The surface covered by the binder comprised one face of a helix and the neighbouring loops of a DUF4262 domain-containing protein from Gammaproteobacteria. The binder was an 82-residue miniprotein. All structures and binding outcomes described here were computed predictions rather than measurements.

Target sequence: MELKIFENGIQSHNQVIHRALLKNGLYVMHEKGYSYTVGMKNIGSPDLILFGQSSEIADEMFQVIFQAVQMGLLVLDQVKSIDHIFEPQPQLKHFSDMEKRRHFFAARTYYGSWDFNVLNVSMDFH

Starting binder sequence: DKRLKLAFNLGGIRYIASKKDGIYYVETSKETKILKTFEELRDYILSLIAEAKRNNPPSPELERNVAHAENVIWIFEQGFIK

Predicted structure:
Amino acid sequence: MELKIFENGIQSHNQVIHRALLKNGLYVMHEKGYSYTVGMKNIGSPDLILFGQSSEIADEMFQVIFQAVQMGLLVLDQVKSIDHIFEPQPQLKHFSDMEKRRHFFAARTYYGSWDFNVLNVSMDFH
Amino acid sequence: DKRLKLAFNLGGIRYIASKKDGIYYVETSKETKILKTFEELRDYILSLIAEAKRNNPPSPELERNVAHAENVIWIFEQGFIK
């Protein structure tokens, strides 16, 4: 029976995330209607979720934010908006624990628990 | 179109940097500088940094603003935008 093949496929996806995080420090997960980060906890930051934007925008935005946090230019849990890095300025909003548990499955798998903080980032293009 | 634009502040001026079809743009409220290559973008932003350092005394704010501008150069160098 092919049950081991399906389990190996799941394990292979987890291994892709682990390799990206070891190599780049950040993984961006793309779902239908939203994207989110995995790995920001490793640099002492909340992870982020972005709704209603393309995967390309999410990739770009999250990579730029990650770099700024890594360089000490931005501390996400101390601001309501990201004032100096983008135009227009993204806003940061609370993201409840219930909503985190409905969305951040790959992050939960990587960290091994729900013990990580998250924020909702939004950008209103004109 | 929906495109990410990066921002930095130097000498009391807000600059907005972007890329479209391999061409780089650095905008202020008054003007847009068009730069055909990454090297032109880098050299231009470095000249803005040098100007800001010449015209302003050293300060933690200046250092942070310079670090932001240098980070914009690095982000475009890595190809993270478009």

In the starting model, binder Lys5 and Ala7 formed main-chain hydrogen bonds with target Glu87 and Ile85, respectively, and binder Arg14 reached the same loop. Binder Leu4 and Leu6 lay between target Phe86 and the target helix, which the binder's second helix and tail also contacted. Each candidate was made by substitution in the current lead, initially this design, and compared with it.

The first candidate, p.Arg3Leu/p.Leu4Tyr, weakened predicted affinity. Binder loop position 3 only grazed the target with either residue. Its neighbour Leu4 had nestled among target Glu60, Met61, Phe86 and Met123, whereas tyrosine exchanged the Met123 contact for Ile57 and hydrogen-bonded to Glu60. The larger, more polar ring may have fitted poorly, although the two substitutions were not separated.

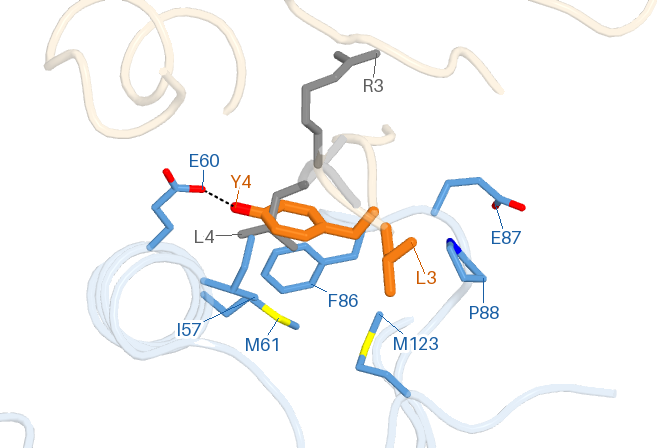
Substitutions p.Arg3Leu/p.Leu4Tyr, with old side chains in gray, new ones in orange, and target residues including Glu60, Met61 and Phe86 in blue. Throughout, dashed lines are the polar contacts of just the one model drawn; only those that persist from model to model count as bonds in the text.

When it came to p.Arg14Tyr/p.Ala67Lys, modelled binding worsened. Arg14, on the binder's second strand, had formed a salt bridge with target Glu87 and hydrogen bonds to the backbone of target Asp83 and Phe86. Tyrosine still met Glu87 through packing and a hydrogen bond, but offered no positive charge. Binder helix position 67 remained peripheral.

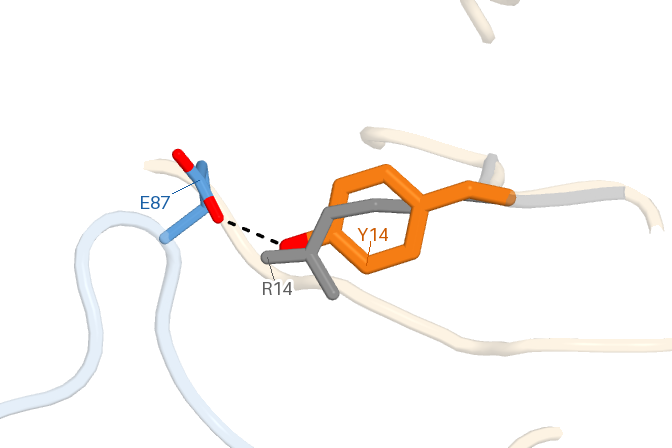
Substitution p.Arg14Tyr beside target Glu87, with the old binder superposed on the new pose.

It seemed from the models that p.Lys5Met left affinity lower. This binder loop position kept its main-chain bond to target Glu87 and now also packed against it, while binder Leu4 lost target Met123. Removing a positive charge beside a glutamate may have cost more than the packing returned.

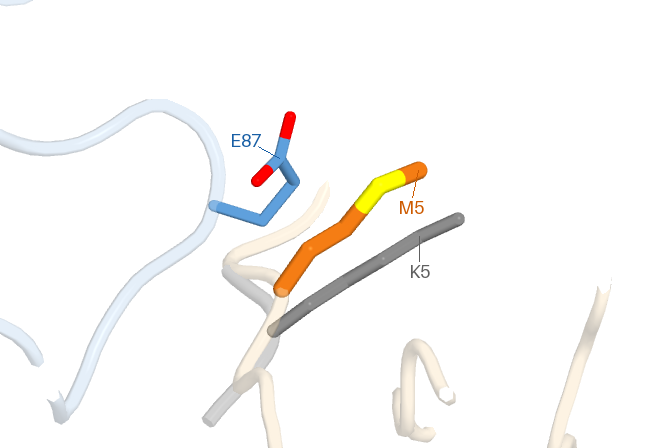
Substitution p.Lys5Met beside target Glu87.

The substitution p.Arg14Glu could be regarded as a severe downgrade to predicted binding. No reliable bound arrangement emerged, so the new contacts were unknown. Charge reversal presumably replaced the salt bridge to target Glu87 with repulsion, and glutamate could not donate arginine's hydrogen bonds to the target backbone.

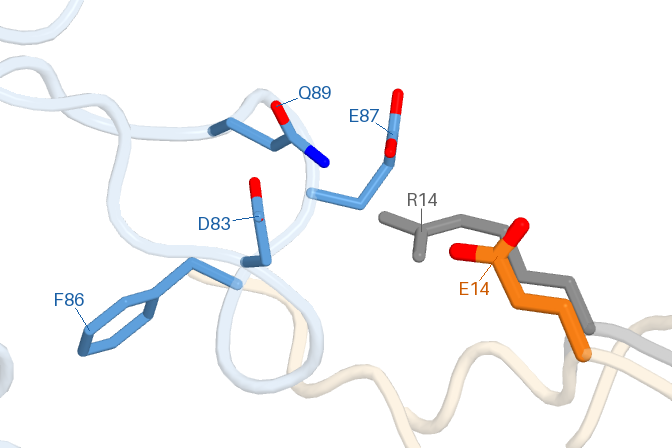
Substitution p.Arg14Glu with target Asp83, Phe86, Glu87 and Gln89.

In silico, p.Leu4Arg lowered affinity sharply, and the binder could not be placed with confidence. Leucine had occupied a largely nonpolar site lined by target Met61, Phe86 and Met123. Burying a charge there was probably costly, even with target Glu60 nearby.

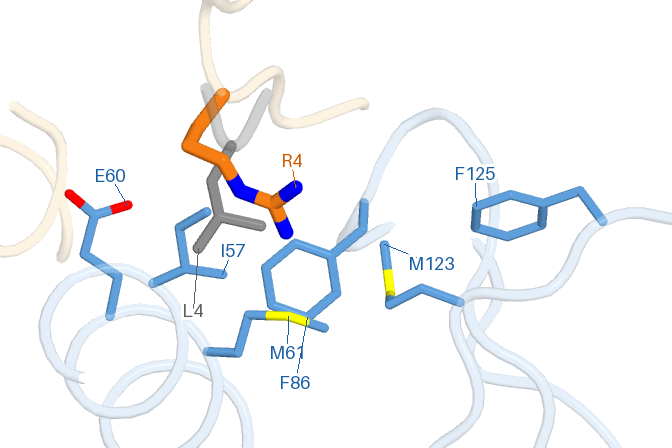
Substitution p.Leu4Arg with target Glu60, Met61, Phe86 and Met123.

When the binder took on p.Arg14Tyr alone, its engagement was predicted to be greatly impaired. The modelled complex was too uncertain to interpret, but the result indicated that this substitution was harmful without its earlier partner. Both replacements tried for binder Arg14 thus pointed to a need for its charge and its hydrogen bonds to the target loop.

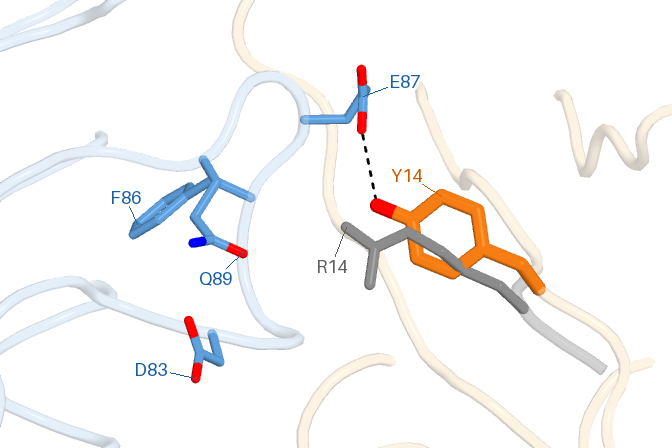
Substitution p.Arg14Tyr with target Asp83, Phe86, Glu87 and Gln89.

The candidate p.Ala7Asn, on the binder's first strand, weakened computed affinity. Asparagine kept the main-chain bond to target Ile85 and added a hydrogen bond to the backbone of target Phe86. However, binder Arg14 lost its own bond to that backbone, and binder Leu6 and His68 lost packing on target Val64 and Ile85, respectively. The new bond apparently came at the expense of established contacts.

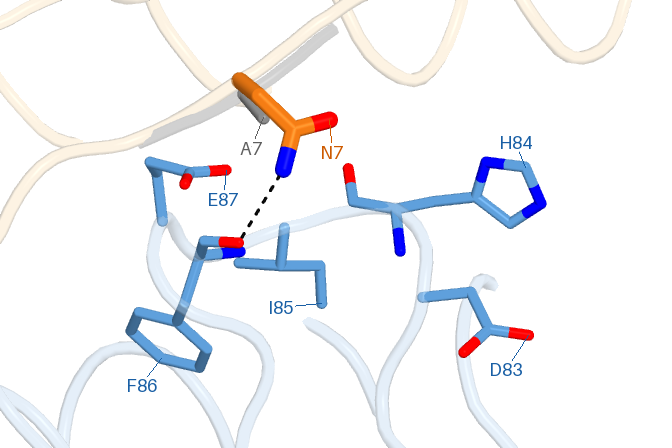
Substitution p.Ala7Asn along the target loop from Asp83 to Glu87.

As for p.Lys5Arg/p.His68Asn, predicted binding improved, and this candidate became the current lead. Binder Arg5 retained the charge and main-chain pairing of lysine while adding packing on target Glu87 and a further bond to its backbone. In the binder's second helix, His68 had rested against target Leu73, His84 and Ile85, whereas asparagine hydrogen-bonded to the His84 backbone. Binder Asn71 also gained a bond to target Gln67. Neither substitution could be credited alone.

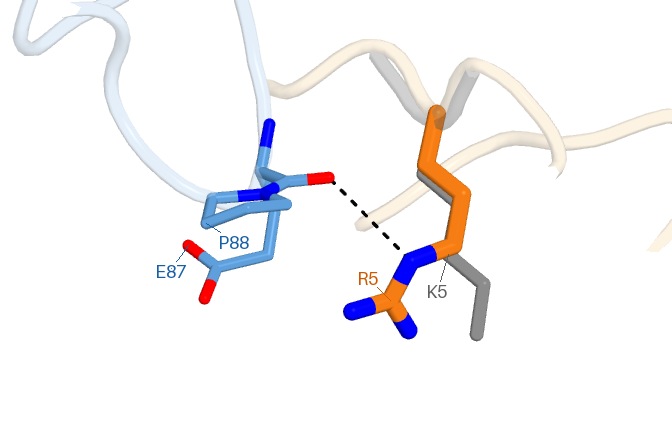
Substitution p.Lys5Arg beside target Glu87 and Pro88.

It appeared that p.Leu6Val left modelled affinity much lower. Leu6, on the binder's first strand, had spanned target Val64 and Phe86, but valine reached only Phe86. Binder Ala7, Asn71 and Ile81 also lost contacts, suggesting that the shorter, β-branched side chain disturbed the seating of the wider interface.

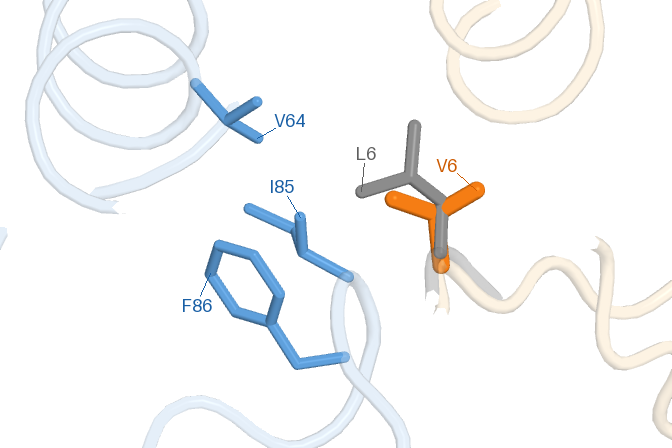
Substitution p.Leu6Val with target Val64, Ile85 and Phe86.

The pair p.Arg5Met/p.Ala7Tyr amounted to a large downgrade in predicted binding. Methionine lacked arginine's charge and its extra bond to the backbone of target Glu87. Tyrosine added hydrogen bonds to target His84 and packed along that loop, but binder Lys2, Leu4 and Leu6 each lost packing. The earlier methionine result cast suspicion on position 5, although this candidate could not apportion the loss.

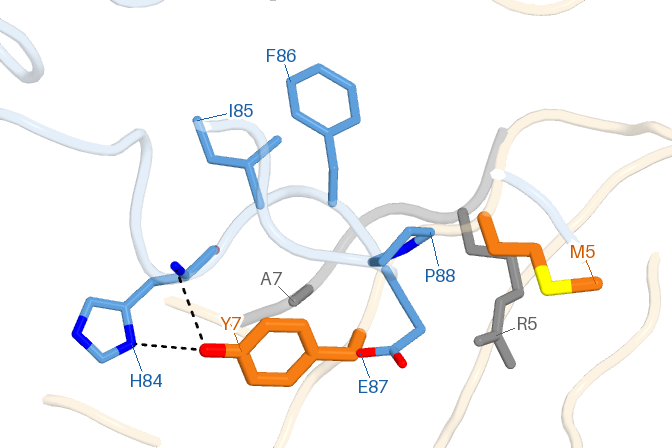
Substitutions p.Arg5Met/p.Ala7Tyr along the target loop from His84 to Pro88.

In silico, p.Ile16Tyr/p.Arg64Glu reduced affinity substantially. Position 16, on the binder's second strand, lay against target Glu87 with either residue, while binder helix position 64 lost its glancing contact with target Leu73. Binder Leu6, Ala7 and Arg14 also shed contacts. Either the bulkier ring or the added negative charge could have been responsible.

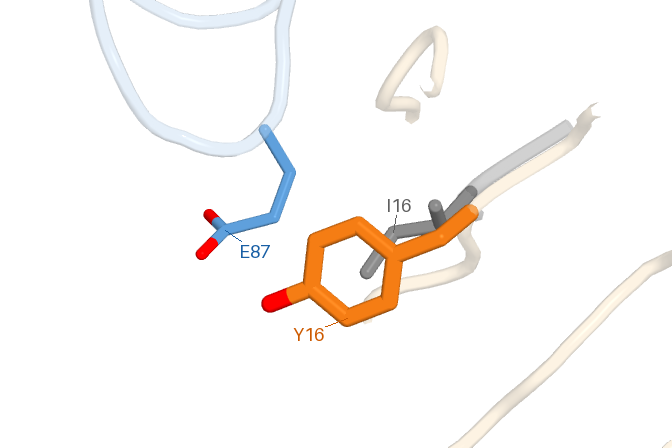
Substitution p.Ile16Tyr beside target Glu87.

With p.Arg5Ile in the binder, engagement was expected to be severely impaired, and no dependable complex was obtained. Like methionine, isoleucine removed the positive charge next to target Glu87. Its β-branching may additionally have hindered the main-chain pairing there.

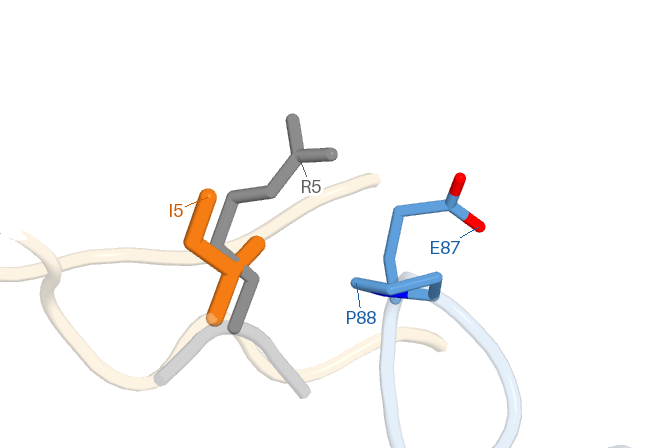
Substitution p.Arg5Ile with target Glu87 and Pro88.

The substitution p.Trp74Phe greatly improved predicted affinity and was carried into the current lead. Both rings, projecting from the binder's second helix, lay against target Gln67. Binder Phe80 now reached that glutamine too, while binder Arg5 lost its packing on target Glu87. The smaller ring may have let the binder settle more closely against the target helix, but these modest changes did not explain the size of the gain.

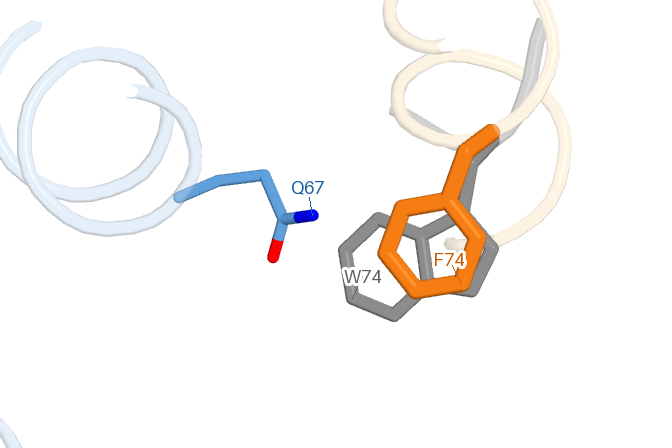
Substitution p.Trp74Phe beside target Gln67.

When it came to p.Ile81Tyr, computed binding became far worse. Ile81, in the binder's tail, had leaned on target Glu60. The tyrosine variant gave no trustworthy placement, so crowding by the larger ring remained only a possible explanation.

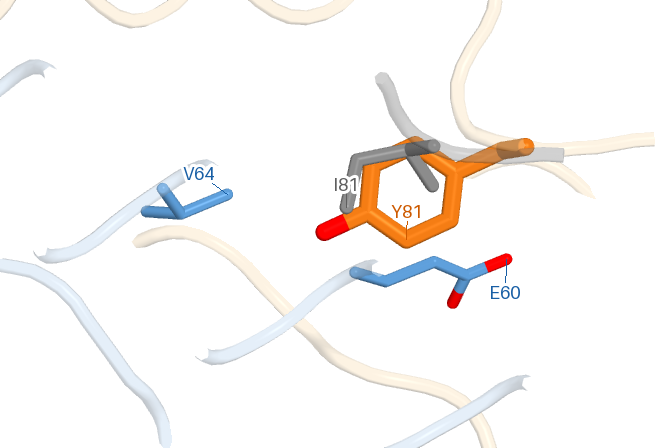
Substitution p.Ile81Tyr with target Glu60 and Val64.

It seemed that p.Asn71Phe left predicted affinity higher, and this candidate became the current lead. Asn71, in the binder's second helix, had hydrogen-bonded to target Gln67 and touched target Leu73. Phenylalanine gave up the bond but spread across target Val64, Gln67, Ala68, Met71, Leu73 and Ile85. Binder Phe74 and Ile75 also gained packing on the target helix. Covering this mostly hydrophobic patch probably outweighed the lost polar contact.

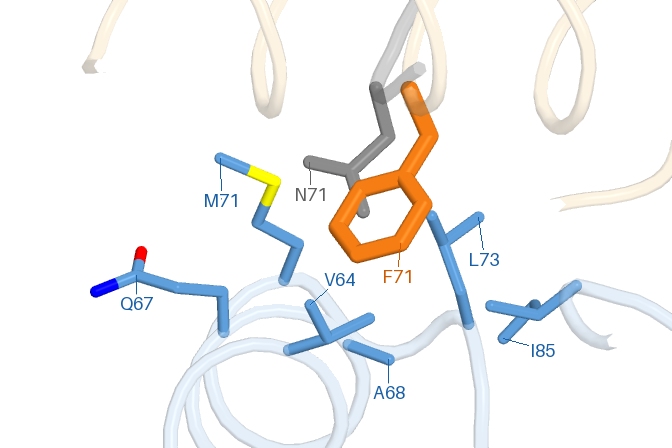
Substitution p.Asn71Phe with target Val64, Gln67, Ala68, Met71, Leu73 and Ile85.

The pair p.Lys2Asn/p.Leu6Met could be thought of as neutral for modelled binding, and was not retained. Binder loop residue Lys2 had packed against target Phe125, and binder Leu6, in this lead, against target Phe86; their replacements only brushed the target. The contacts did not account for this tolerance, although methionine, unlike valine, preserved leucine's reach and lack of β-branching.

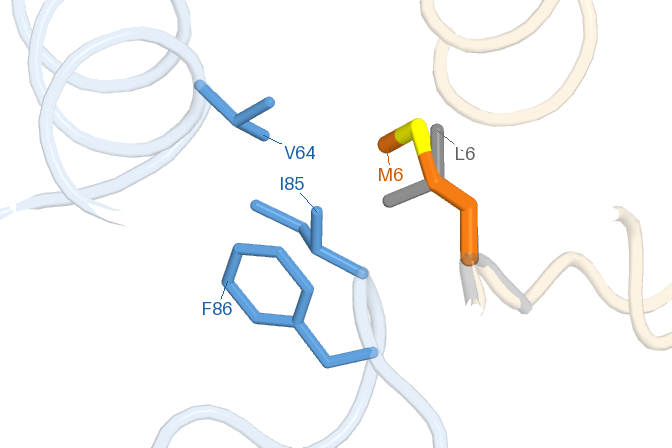
Substitution p.Leu6Met with target Val64, Ile85 and Phe86.

In silico, p.Ala7Tyr alone did not appreciably alter affinity, and the current lead stood. Tyrosine kept the main-chain bond to target Ile85 and packed on target His84 instead of Phe86, while binder Arg14 and Asn68 each lost a contact with that loop. This further implicated p.Arg5Met in the earlier paired loss, although the lead had since changed.

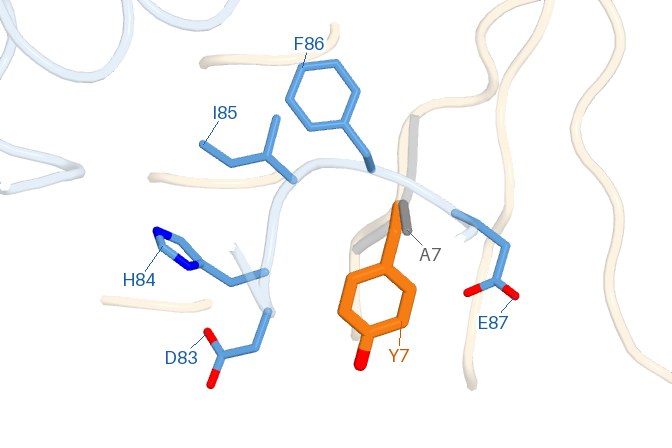
Substitution p.Ala7Tyr along the target loop from Asp83 to Glu87.

When the binder took on p.Ala7Trp/p.Asn68Met, its engagement was predicted to be roughly preserved, and neither substitution was kept. Tryptophan lay across target His84, Phe86 and Glu87 and bonded to the Phe86 backbone, while methionine moved the packing of binder position 68 from target His84 to Ile85. Binder Arg14 lost its bond to target Phe86 and binder Phe71 lost target Ile85, so gains and losses plausibly cancelled.

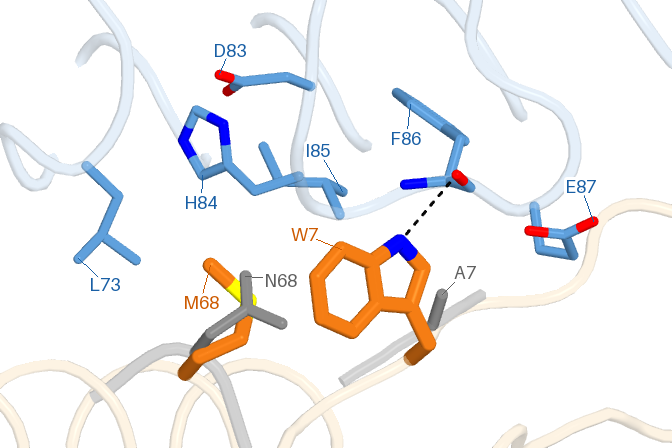
Substitutions p.Ala7Trp/p.Asn68Met with target Leu73 and the target loop from Asp83 to Glu87.

The candidate p.Asn68Phe left predicted affinity essentially as it was and did not replace the current lead. Where asparagine had packed only against target His84, phenylalanine also reached target Leu73 and Ile85, much as the original histidine had. Broader contact at this position brought no evident benefit.

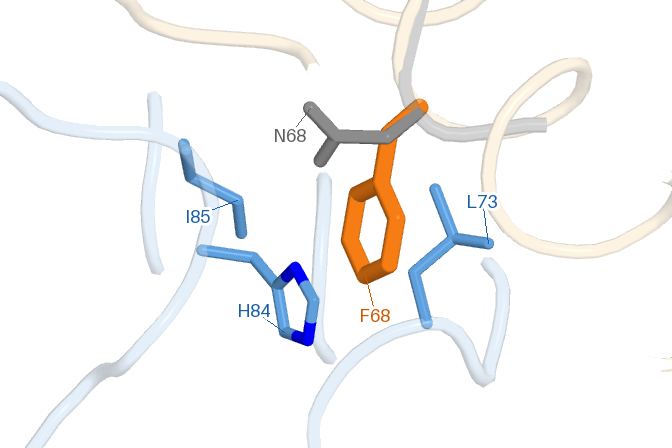
Substitution p.Asn68Phe with target Leu73, His84 and Ile85.

The best design overall carried p.Lys5Arg/p.His68Asn/p.Asn71Phe/p.Trp74Phe. It was predicted to bind far better than the starting design, through a confidently modelled interface.

Final binder sequence: DKRLRLAFNLGGIRYIASKKDGIYYVETSKETKILKTFEELRDYILSLIAEAKRNNPPSPELERNVANAEFVIFIFEQGFIK

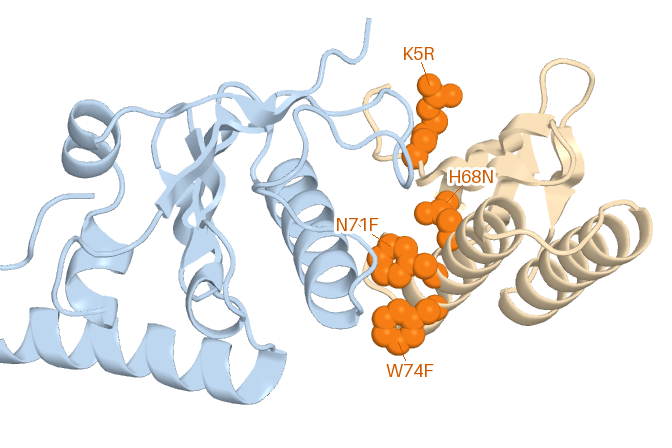
The final complex, with the target in pale blue, the binder in pale orange, and side chains differing from the start as orange spheres.

Taken together, the predictions favoured a binder that met the target loop around Glu87 with main-chain pairing and positive charge. Binder positions 5 and 7 supplied the pairing, with a basic residue preferred at 5 and arginine at 14. Beside them, the nonpolar surface around target Phe86 was best served by leucine at binder position 4 and leucine, or possibly methionine, at 6. Against the target helix, the models favoured phenylalanine at binder positions 71 and 74, supported by Ile75, Phe80 and Ile81.

The predictions disfavoured hydrophobic replacements at binder position 5, glutamate or tyrosine at 14, arginine at 4, valine at 6, asparagine at 7 and tyrosine at 81. Tyrosine at 4 or 16 was also suspect, though tested only in pairs. Larger side chains at 7 and 68 were tolerated without gain, and added bulk was most clearly rewarded at binder position 71, where a ring covered the hydrophobic patch between the target's helix and loops.